# Shaping a minibinder against an acyl-CoA thioesterase

The binder covers a surface where an exposed β-strand edge runs beside a helix bearing aromatic, aliphatic and charged side chains. This surface belongs to an acyl-CoA thioesterase from Betaproteobacteria, and the binder is an 87-residue miniprotein. All structures and binding effects here are computed, and would need experiments to confirm them.

Target sequence: MASATPRDFVWRVRVYYEDTDAGGVVYYANYLRFFERCRTEWLRALGFGQRELAERDGVLFVVAEAEIRYLRPAQLDDEIDIDAHVAQRFASYVVFEQQGRRGSELLCRGRVKVACLDARTRKPTRLPAALVALLSSTTGVQPMRPTMSPPGKTKNA

Starting binder sequence: MEEIIKELAEYLEKKYGKKLRIYKEEPLEIKIRVLKEKGDREYVKFSFEMRIKENGIDAIIKGEVEEDEALEFAKEAINYFFRNYIS

Structure prediction before any mutation:
Amino acid sequence: MASATPRDFVWRVRVYYEDTDAGGVVYYANYLRFFERCRTEWLRALGFGQRELAERDGVLFVVAEAEIRYLRPAQLDDEIDIDAHVAQRFASYVVFEQQGRRGSELLCRGRVKVACLDARTRKPTRLPAALVALLSSTTGVQPMRPTMSPPGKTKNA
Amino acid sequence: MEEIIKELAEYLEKKYGKKLRIYKEEPLEIKIRVLKEKGDREYVKFSFEMRIKENGIDAIIKGEVEEDEALEFAKEAINYFFRNYIS
């Protein structure tokens, strides 16, 4: 039986030429950048866009550590569904687990530690309480989750 | 296959020069620090670890991970392996 993988948010990306290396051959896409886009769009959907985080909450997020398993390369013009869910949450950082799939084919999986920093001092600080509440309530239920989130419509990062 | 880590190391050393420090190199595993100068001082900008597995590659990146240099470094190292190992 295939295991049910938690999927709190999914963001579809298309592999453009800029996502591949120079040289014009088939090779890996920028999965880590795709993971970051997915997390950014998830937070935006929850009301925590990058501008709001900085101005309203006085915080910014940075990746402190990323572990990724590269299973298969993507090709130019592929559509990849990037997912994310919260694996662990601490006072000042969150661990995300993320996967990239081309249809049913798993291309990569990863575990990303994201630290919450004070936007002015750049020192660790507590996650915004409202965000913590939303992340805790999203397991299994997504009030604003579309089947697909169009990346070009909402993206400004 | 066991020589691909050595070839990767040589490729990266040529491209990054003295900013790159390899502190573990094994037939299926490499650990690297990429350095950056700030004023008179040198500091670790990020570290990269790669281990070749039966059906894929595990990579760990720590430090300034979302900086363009760290992401491009990881992409280059992984793509070098797949370009030369899969093809």

The binder's fourth strand and the following loop pair with the target's edge: binder I57, A59, I61 and G63 form backbone hydrogen bonds with target Y70, I68, A66 and A64, respectively. The binder's second helix covers target Y28, L32 and R33, and its R83 forms a salt bridge with target D21.

Each variant is made from, and compared with, the parent sequence, meaning the best design so far. Mutations carry forward only when predicted binding improves.

## The paired strands and the neighbouring helices

K62Y+L71F+I78L sharply reduces predicted binding. Each new side chain keeps the same target partners: E65 for binder position 62, L32 and R33 for position 71, and Y28 and Y70 for position 78. The contacts do not explain the loss, though altered side-chain shape may matter.

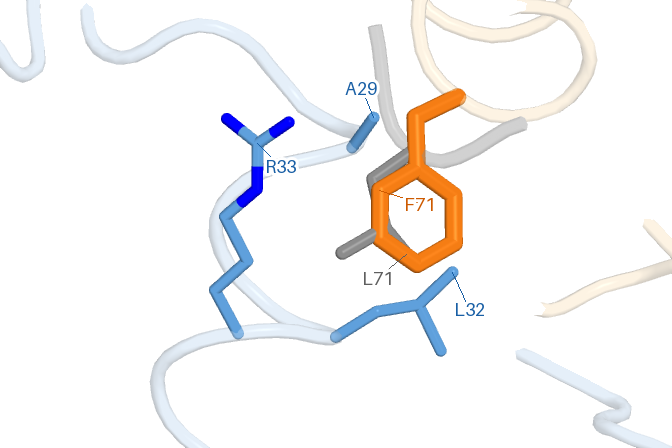
L71F beside target A29, L32 and R33, with the old side chain gray, the new one orange and target residues blue. Here and below, any dashes link polar atoms that lie close in one sampled model; the text follows the consensus of the predictions, so the two can differ.

With A59F+E66Y+E76L, predicted binding is reduced. Binder F59 adds target Y28 to its contacts and binder Y66 adds target E36, while position 76 has no lasting contact before or after. The binder also shifts, suggesting that the larger rings gain their contacts at a cost to the overall fit.

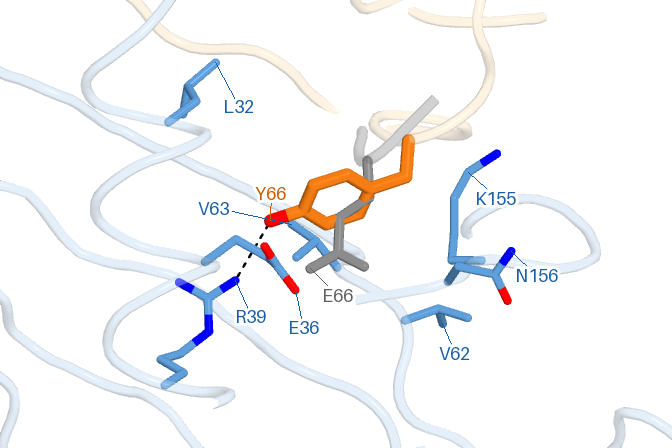
E66Y with nearby target residues, including E36, R39 and V63.

G63M+E66H+F82L greatly reduces predicted binding. In the parent sequence, G63 bonds to the backbone of target A64, E66 touches target V63, and F82 meets target Y28. The variant cannot be placed reliably, so its contacts are unknown. Replacing glycine might crowd the end of the paired strand.

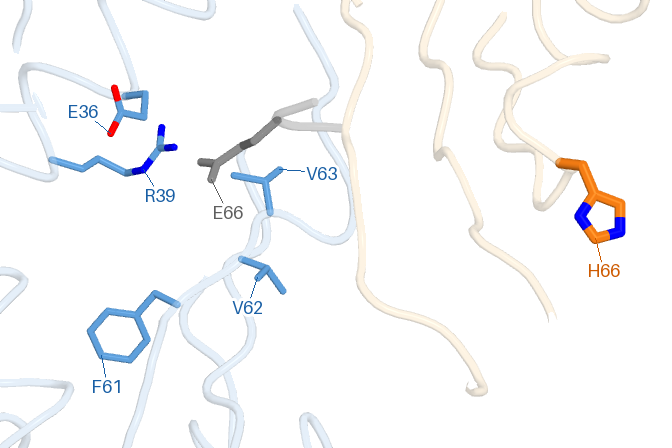
E66H overlaid on the parent's pose, near target E36, R39 and V63.

I32V+I61H+A74Y improves predicted binding. Binder H61 keeps the backbone bond to target A66, nestles against L32, A66 and Y70, and hydrogen-bonds to Y70. Binder Y74 rests on target A29 and L32, where alanine only grazed L32 and Y70. Both rings plausibly fill spare room between the target's strand and helix, though neither is tested alone. Binder position 32 stays off the interface, and binder E66 gains contact with target E36. All three mutations enter the parent sequence.

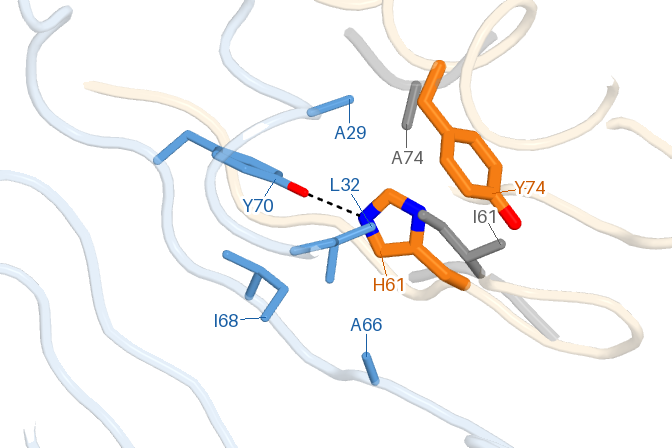
I61H and A74Y among target A29, L32, A66, I68 and Y70.

## The fourth strand and its adjoining loop

Predicted binding is reduced by I22V+K62Y+E64N. Binder position 22 remains out of contact, N64 just brushes target V63, and Y62 lies against target E65 as lysine did. Binder V65 also gains contact with E65. Removing a positive charge beside that glutamate is one possible cost.

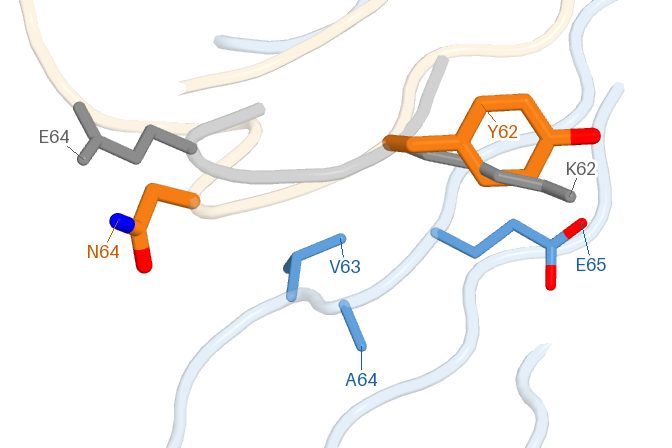
K62Y and E64N opposite target V63, A64 and E65.

For K62Y+E64N+L71F, predicted binding is strongly reduced. Binder Y62 and N64 behave as in the previous variant, but F71 loses the hold that leucine had on target L32 and R33. The steeper decline suggests that a rigid ring fits this part of the target helix poorly.

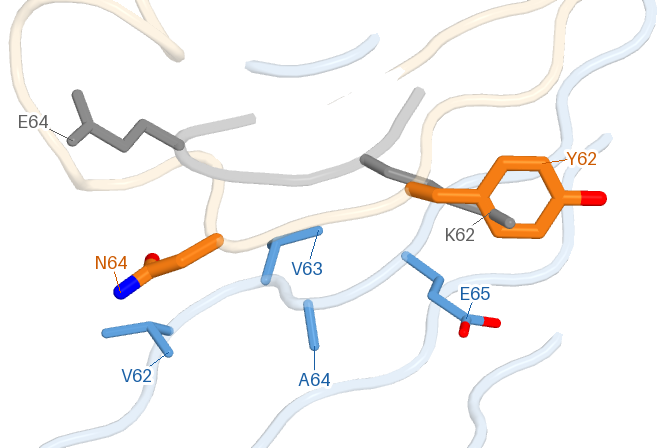
K62Y and E64N alongside the target stretch from V62 to E65.

G56I+H61N+F82L brings a large reduction in predicted binding. No dependable pose emerges to compare with the parent, where G56 skims target Y70, H61 engages target L32, A66 and Y70, and F82 touches target Y28. Asparagine can form hydrogen bonds but may fill too little of histidine's space, and losing glycine could also strain the backbone.

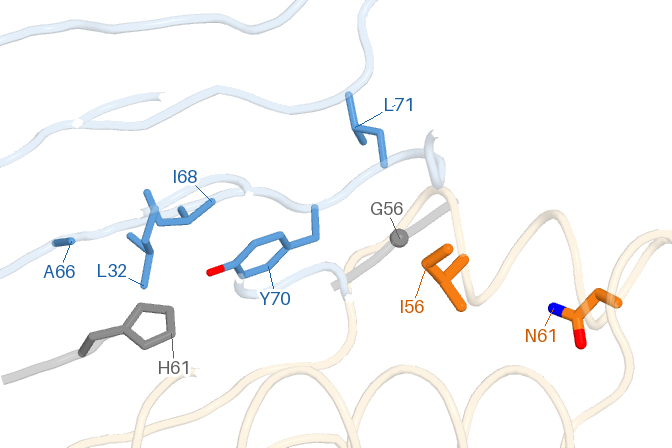
H61N and G56I superimposed on the parent's pose, with target L32, A66, I68, Y70 and L71.

H61I+V65Y+F82W markedly reduces predicted binding. Binder I61 retains only the backbone bond to target A66, giving up histidine's packing and its hydrogen bond to Y70. Binder Y65 still meets target V63, but neighbouring E66 loses target E36, R39 and V63. Binder W82 gains a hydrogen bond to target Y28 and contact with P73, apparently too little to compensate.

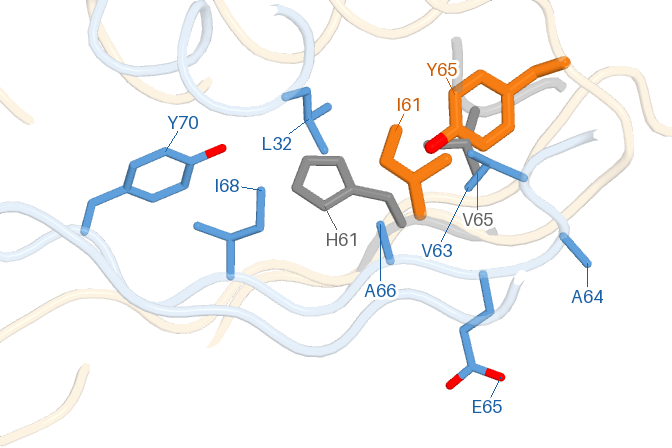
H61I and V65Y with target residues including L32, V63, A66 and Y70.

## The second helix and the target's tyrosines

K62R+F82L+R83K leaves predicted binding essentially unchanged. Binder R62 adds a salt bridge to target E65, while K83 loses arginine's bridge to target D21, so the two effects may cancel. Binder L82 still touches target Y28, suggesting that F82L alone does not account for the earlier uncertain poses. The parent sequence stays as it is.

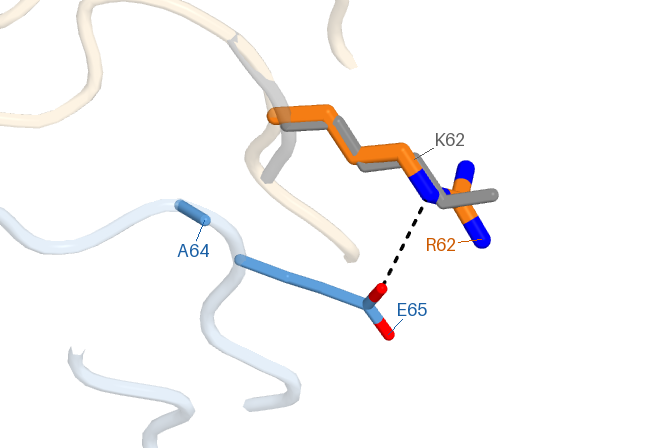
K62R next to target A64 and E65.

With I57L+L71M+F82Y, predicted binding is improved. Binder L57 adds packing against target Y70 to its backbone bond. Binder M71 reaches target A29 as well as L32 and R33, and binder Y82 extends beyond target Y28 to V25 and P73. These conservative changes seem to broaden the contact surface without sacrificing existing partners, although their separate contributions are unknown. This variant becomes the parent sequence.

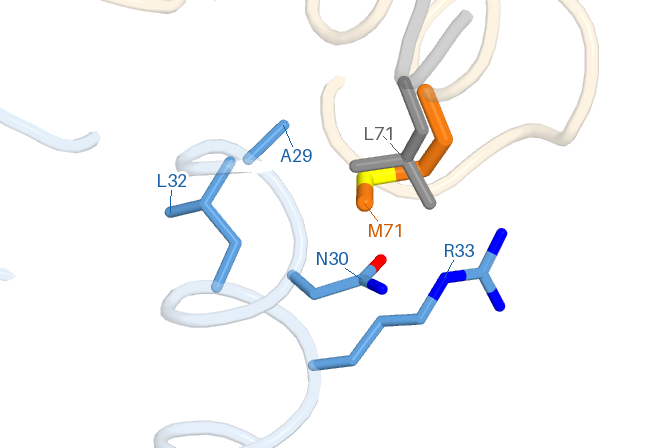
L71M against target A29, N30, L32 and R33.

Predicted binding is about the same after V44E+L57I+E64N. Binder I57 keeps its backbone bond to target Y70 but leans on Y28 instead. Binder position 44 stays clear of the target, N64 grazes target V62 and V63, and binder V65 gains a backbone bond to V63. These extra contacts bring no evident net benefit, and the mutations are not kept.

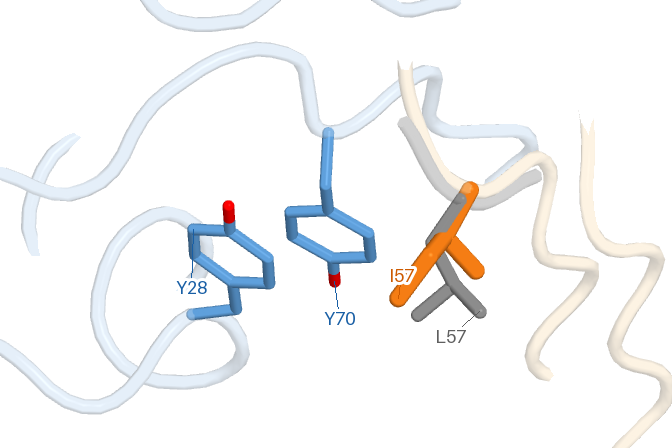
L57I near target Y28 and Y70.

V44E+L57I+M71F reduces predicted binding severely. Binder E44 again makes no lasting contact, and I57 touches both target Y28 and Y70. Binder F71 keeps only target R33, losing A29 and L32. Since the first two mutations are tolerated in the preceding variant, M71F is the likely cause: a flexible chain can probably follow this helical surface where a flat ring cannot.

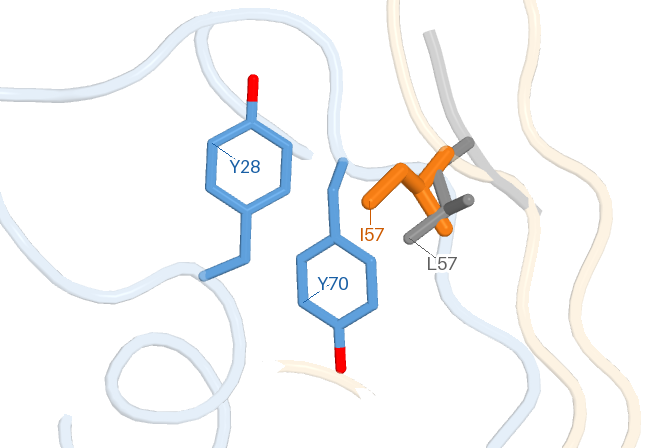
Target Y28 and Y70 around the binder's L57I mutation.

L57M+K62R+M71L reduces predicted binding. Binder M57 preserves leucine's contacts with target Y70, and R62 again forms a salt bridge with target E65. Binder L71, however, lacks methionine's contact with target A29. That shorter reach may outweigh the added charge pair, though a cost at position 57 cannot be excluded.

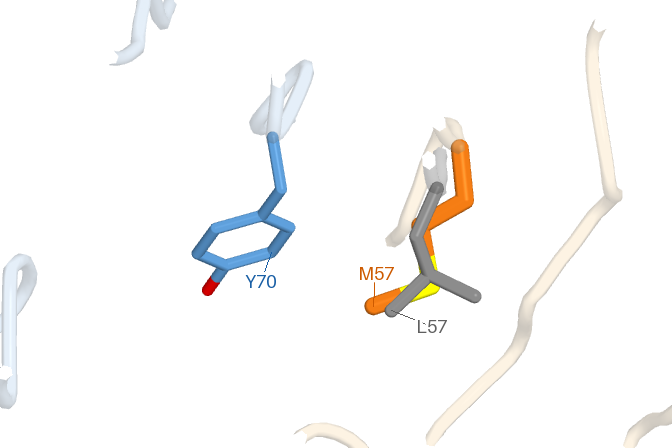
L57M beside target Y70.

## The charged rim

With D58N+V65I+R83W, predicted binding is greatly reduced. Neutral binder N58 loses the salt bridge to target R69, and binder W83 touches target D21 without pairing with its charge. Binder I65 only skims target V63, and binder H61 loses its hydrogen bond to target Y70. The missing charge pairs probably matter, but the disturbance extends beyond them.

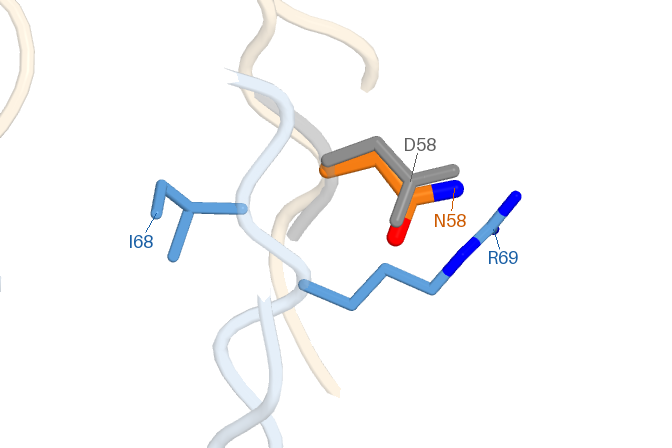
D58N facing target I68 and R69.

K53R+D58E+N79V leads to reduced predicted binding. Binder R53 brings a positive charge against target R69, while binder E58 gives up aspartate's bridge to R69 and sits near negative target E67. Both placements are likely repulsive, illustrating how a longer side chain can keep its charge yet lose its partner. Binder V79 maintains contact with target Y27, but binder Y82 loses target P73.

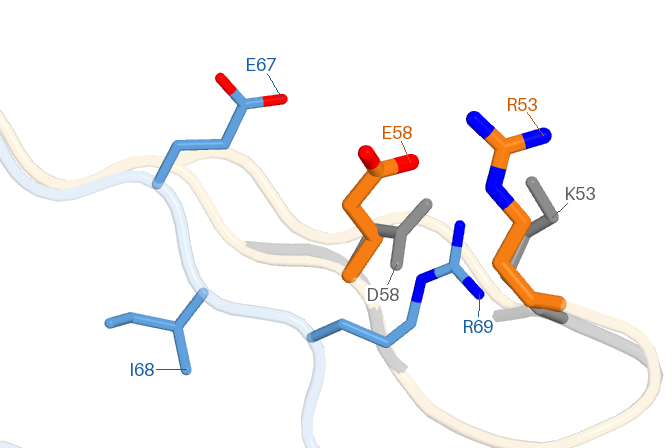
D58E and K53R near target E67, I68 and R69.

Predicted binding is sharply reduced by L57Y+D58E+I60Y. Binder Y57 loses the backbone bond to target Y70, and E58 trades the R69 salt bridge for contact with target L71. Binder Y60 gains a hydrogen bond to target E67 and contact with R69. The strand pairing slips by two residues, so binder A59, H61 and G63 now bond to target Y70, I68 and A66. This shift takes H61 away from target L32 and plausibly explains the loss.

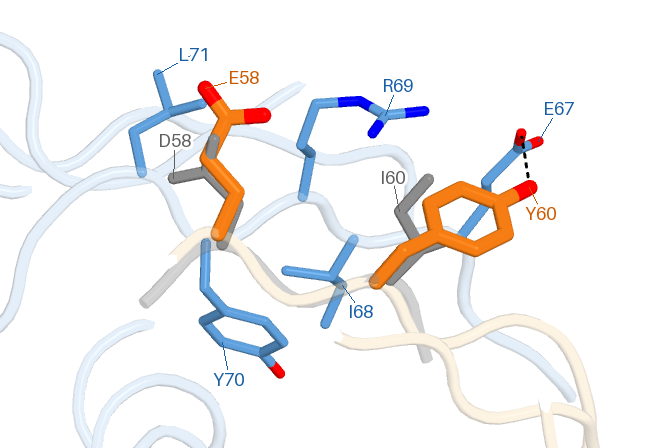
I60Y and D58E beside target E67 through L71, with the parent binder laid onto the new pose.

## The whole interface

The best design carries I32V+I57L+I61H+L71M+A74Y+F82Y. Its predicted binding is greatly improved over the start, and its interface is modelled with confidence.

Final binder sequence: MEEIIKELAEYLEKKYGKKLRIYKEEPLEIKVRVLKEKGDREYVKFSFEMRIKENGLDAIHKGEVEEDEAMEFYKEAINYFYRNYIS

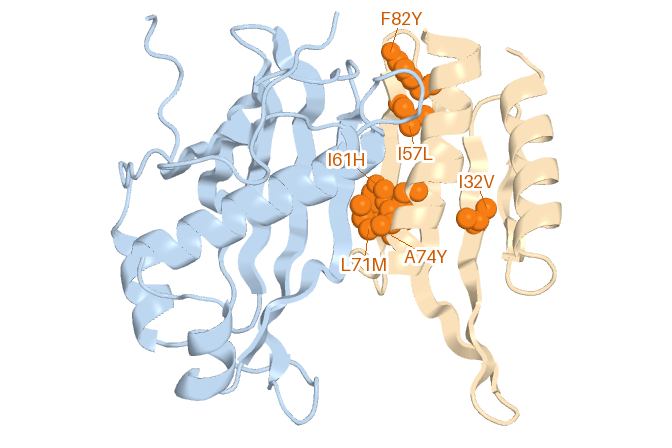
The final complex, with the target pale blue, the binder pale orange and side chains that differ from the start as orange spheres.

The predictions favor a binder that pairs its backbone at positions 57, 59, 61 and 63 with target Y70, I68, A66 and A64. Along this stretch, leucine or isoleucine suits position 57, and the best design retains small A59 and G63. Histidine at 61 offers both packing and a hydrogen bond to target Y70.

On the binder's helix, the favored combination is flexible M71 across target A29, L32 and R33, aromatic Y74 on target L32, aliphatic I78 against target Y28 and Y70, and Y82 spanning target V25, Y28 and P73. Around this core, binder D58, E66 and R83 complement the charges of target R69, R39 and D21, respectively.

The predictions argue against phenylalanine at binder position 71, tyrosine at 62, replacing D58, placing like charges together, and adding bulky rings at 57, 59 or 60, which accompany shifted poses. Because these mutations come in groups, each preference is an inference, with the case against F71 among the best supported.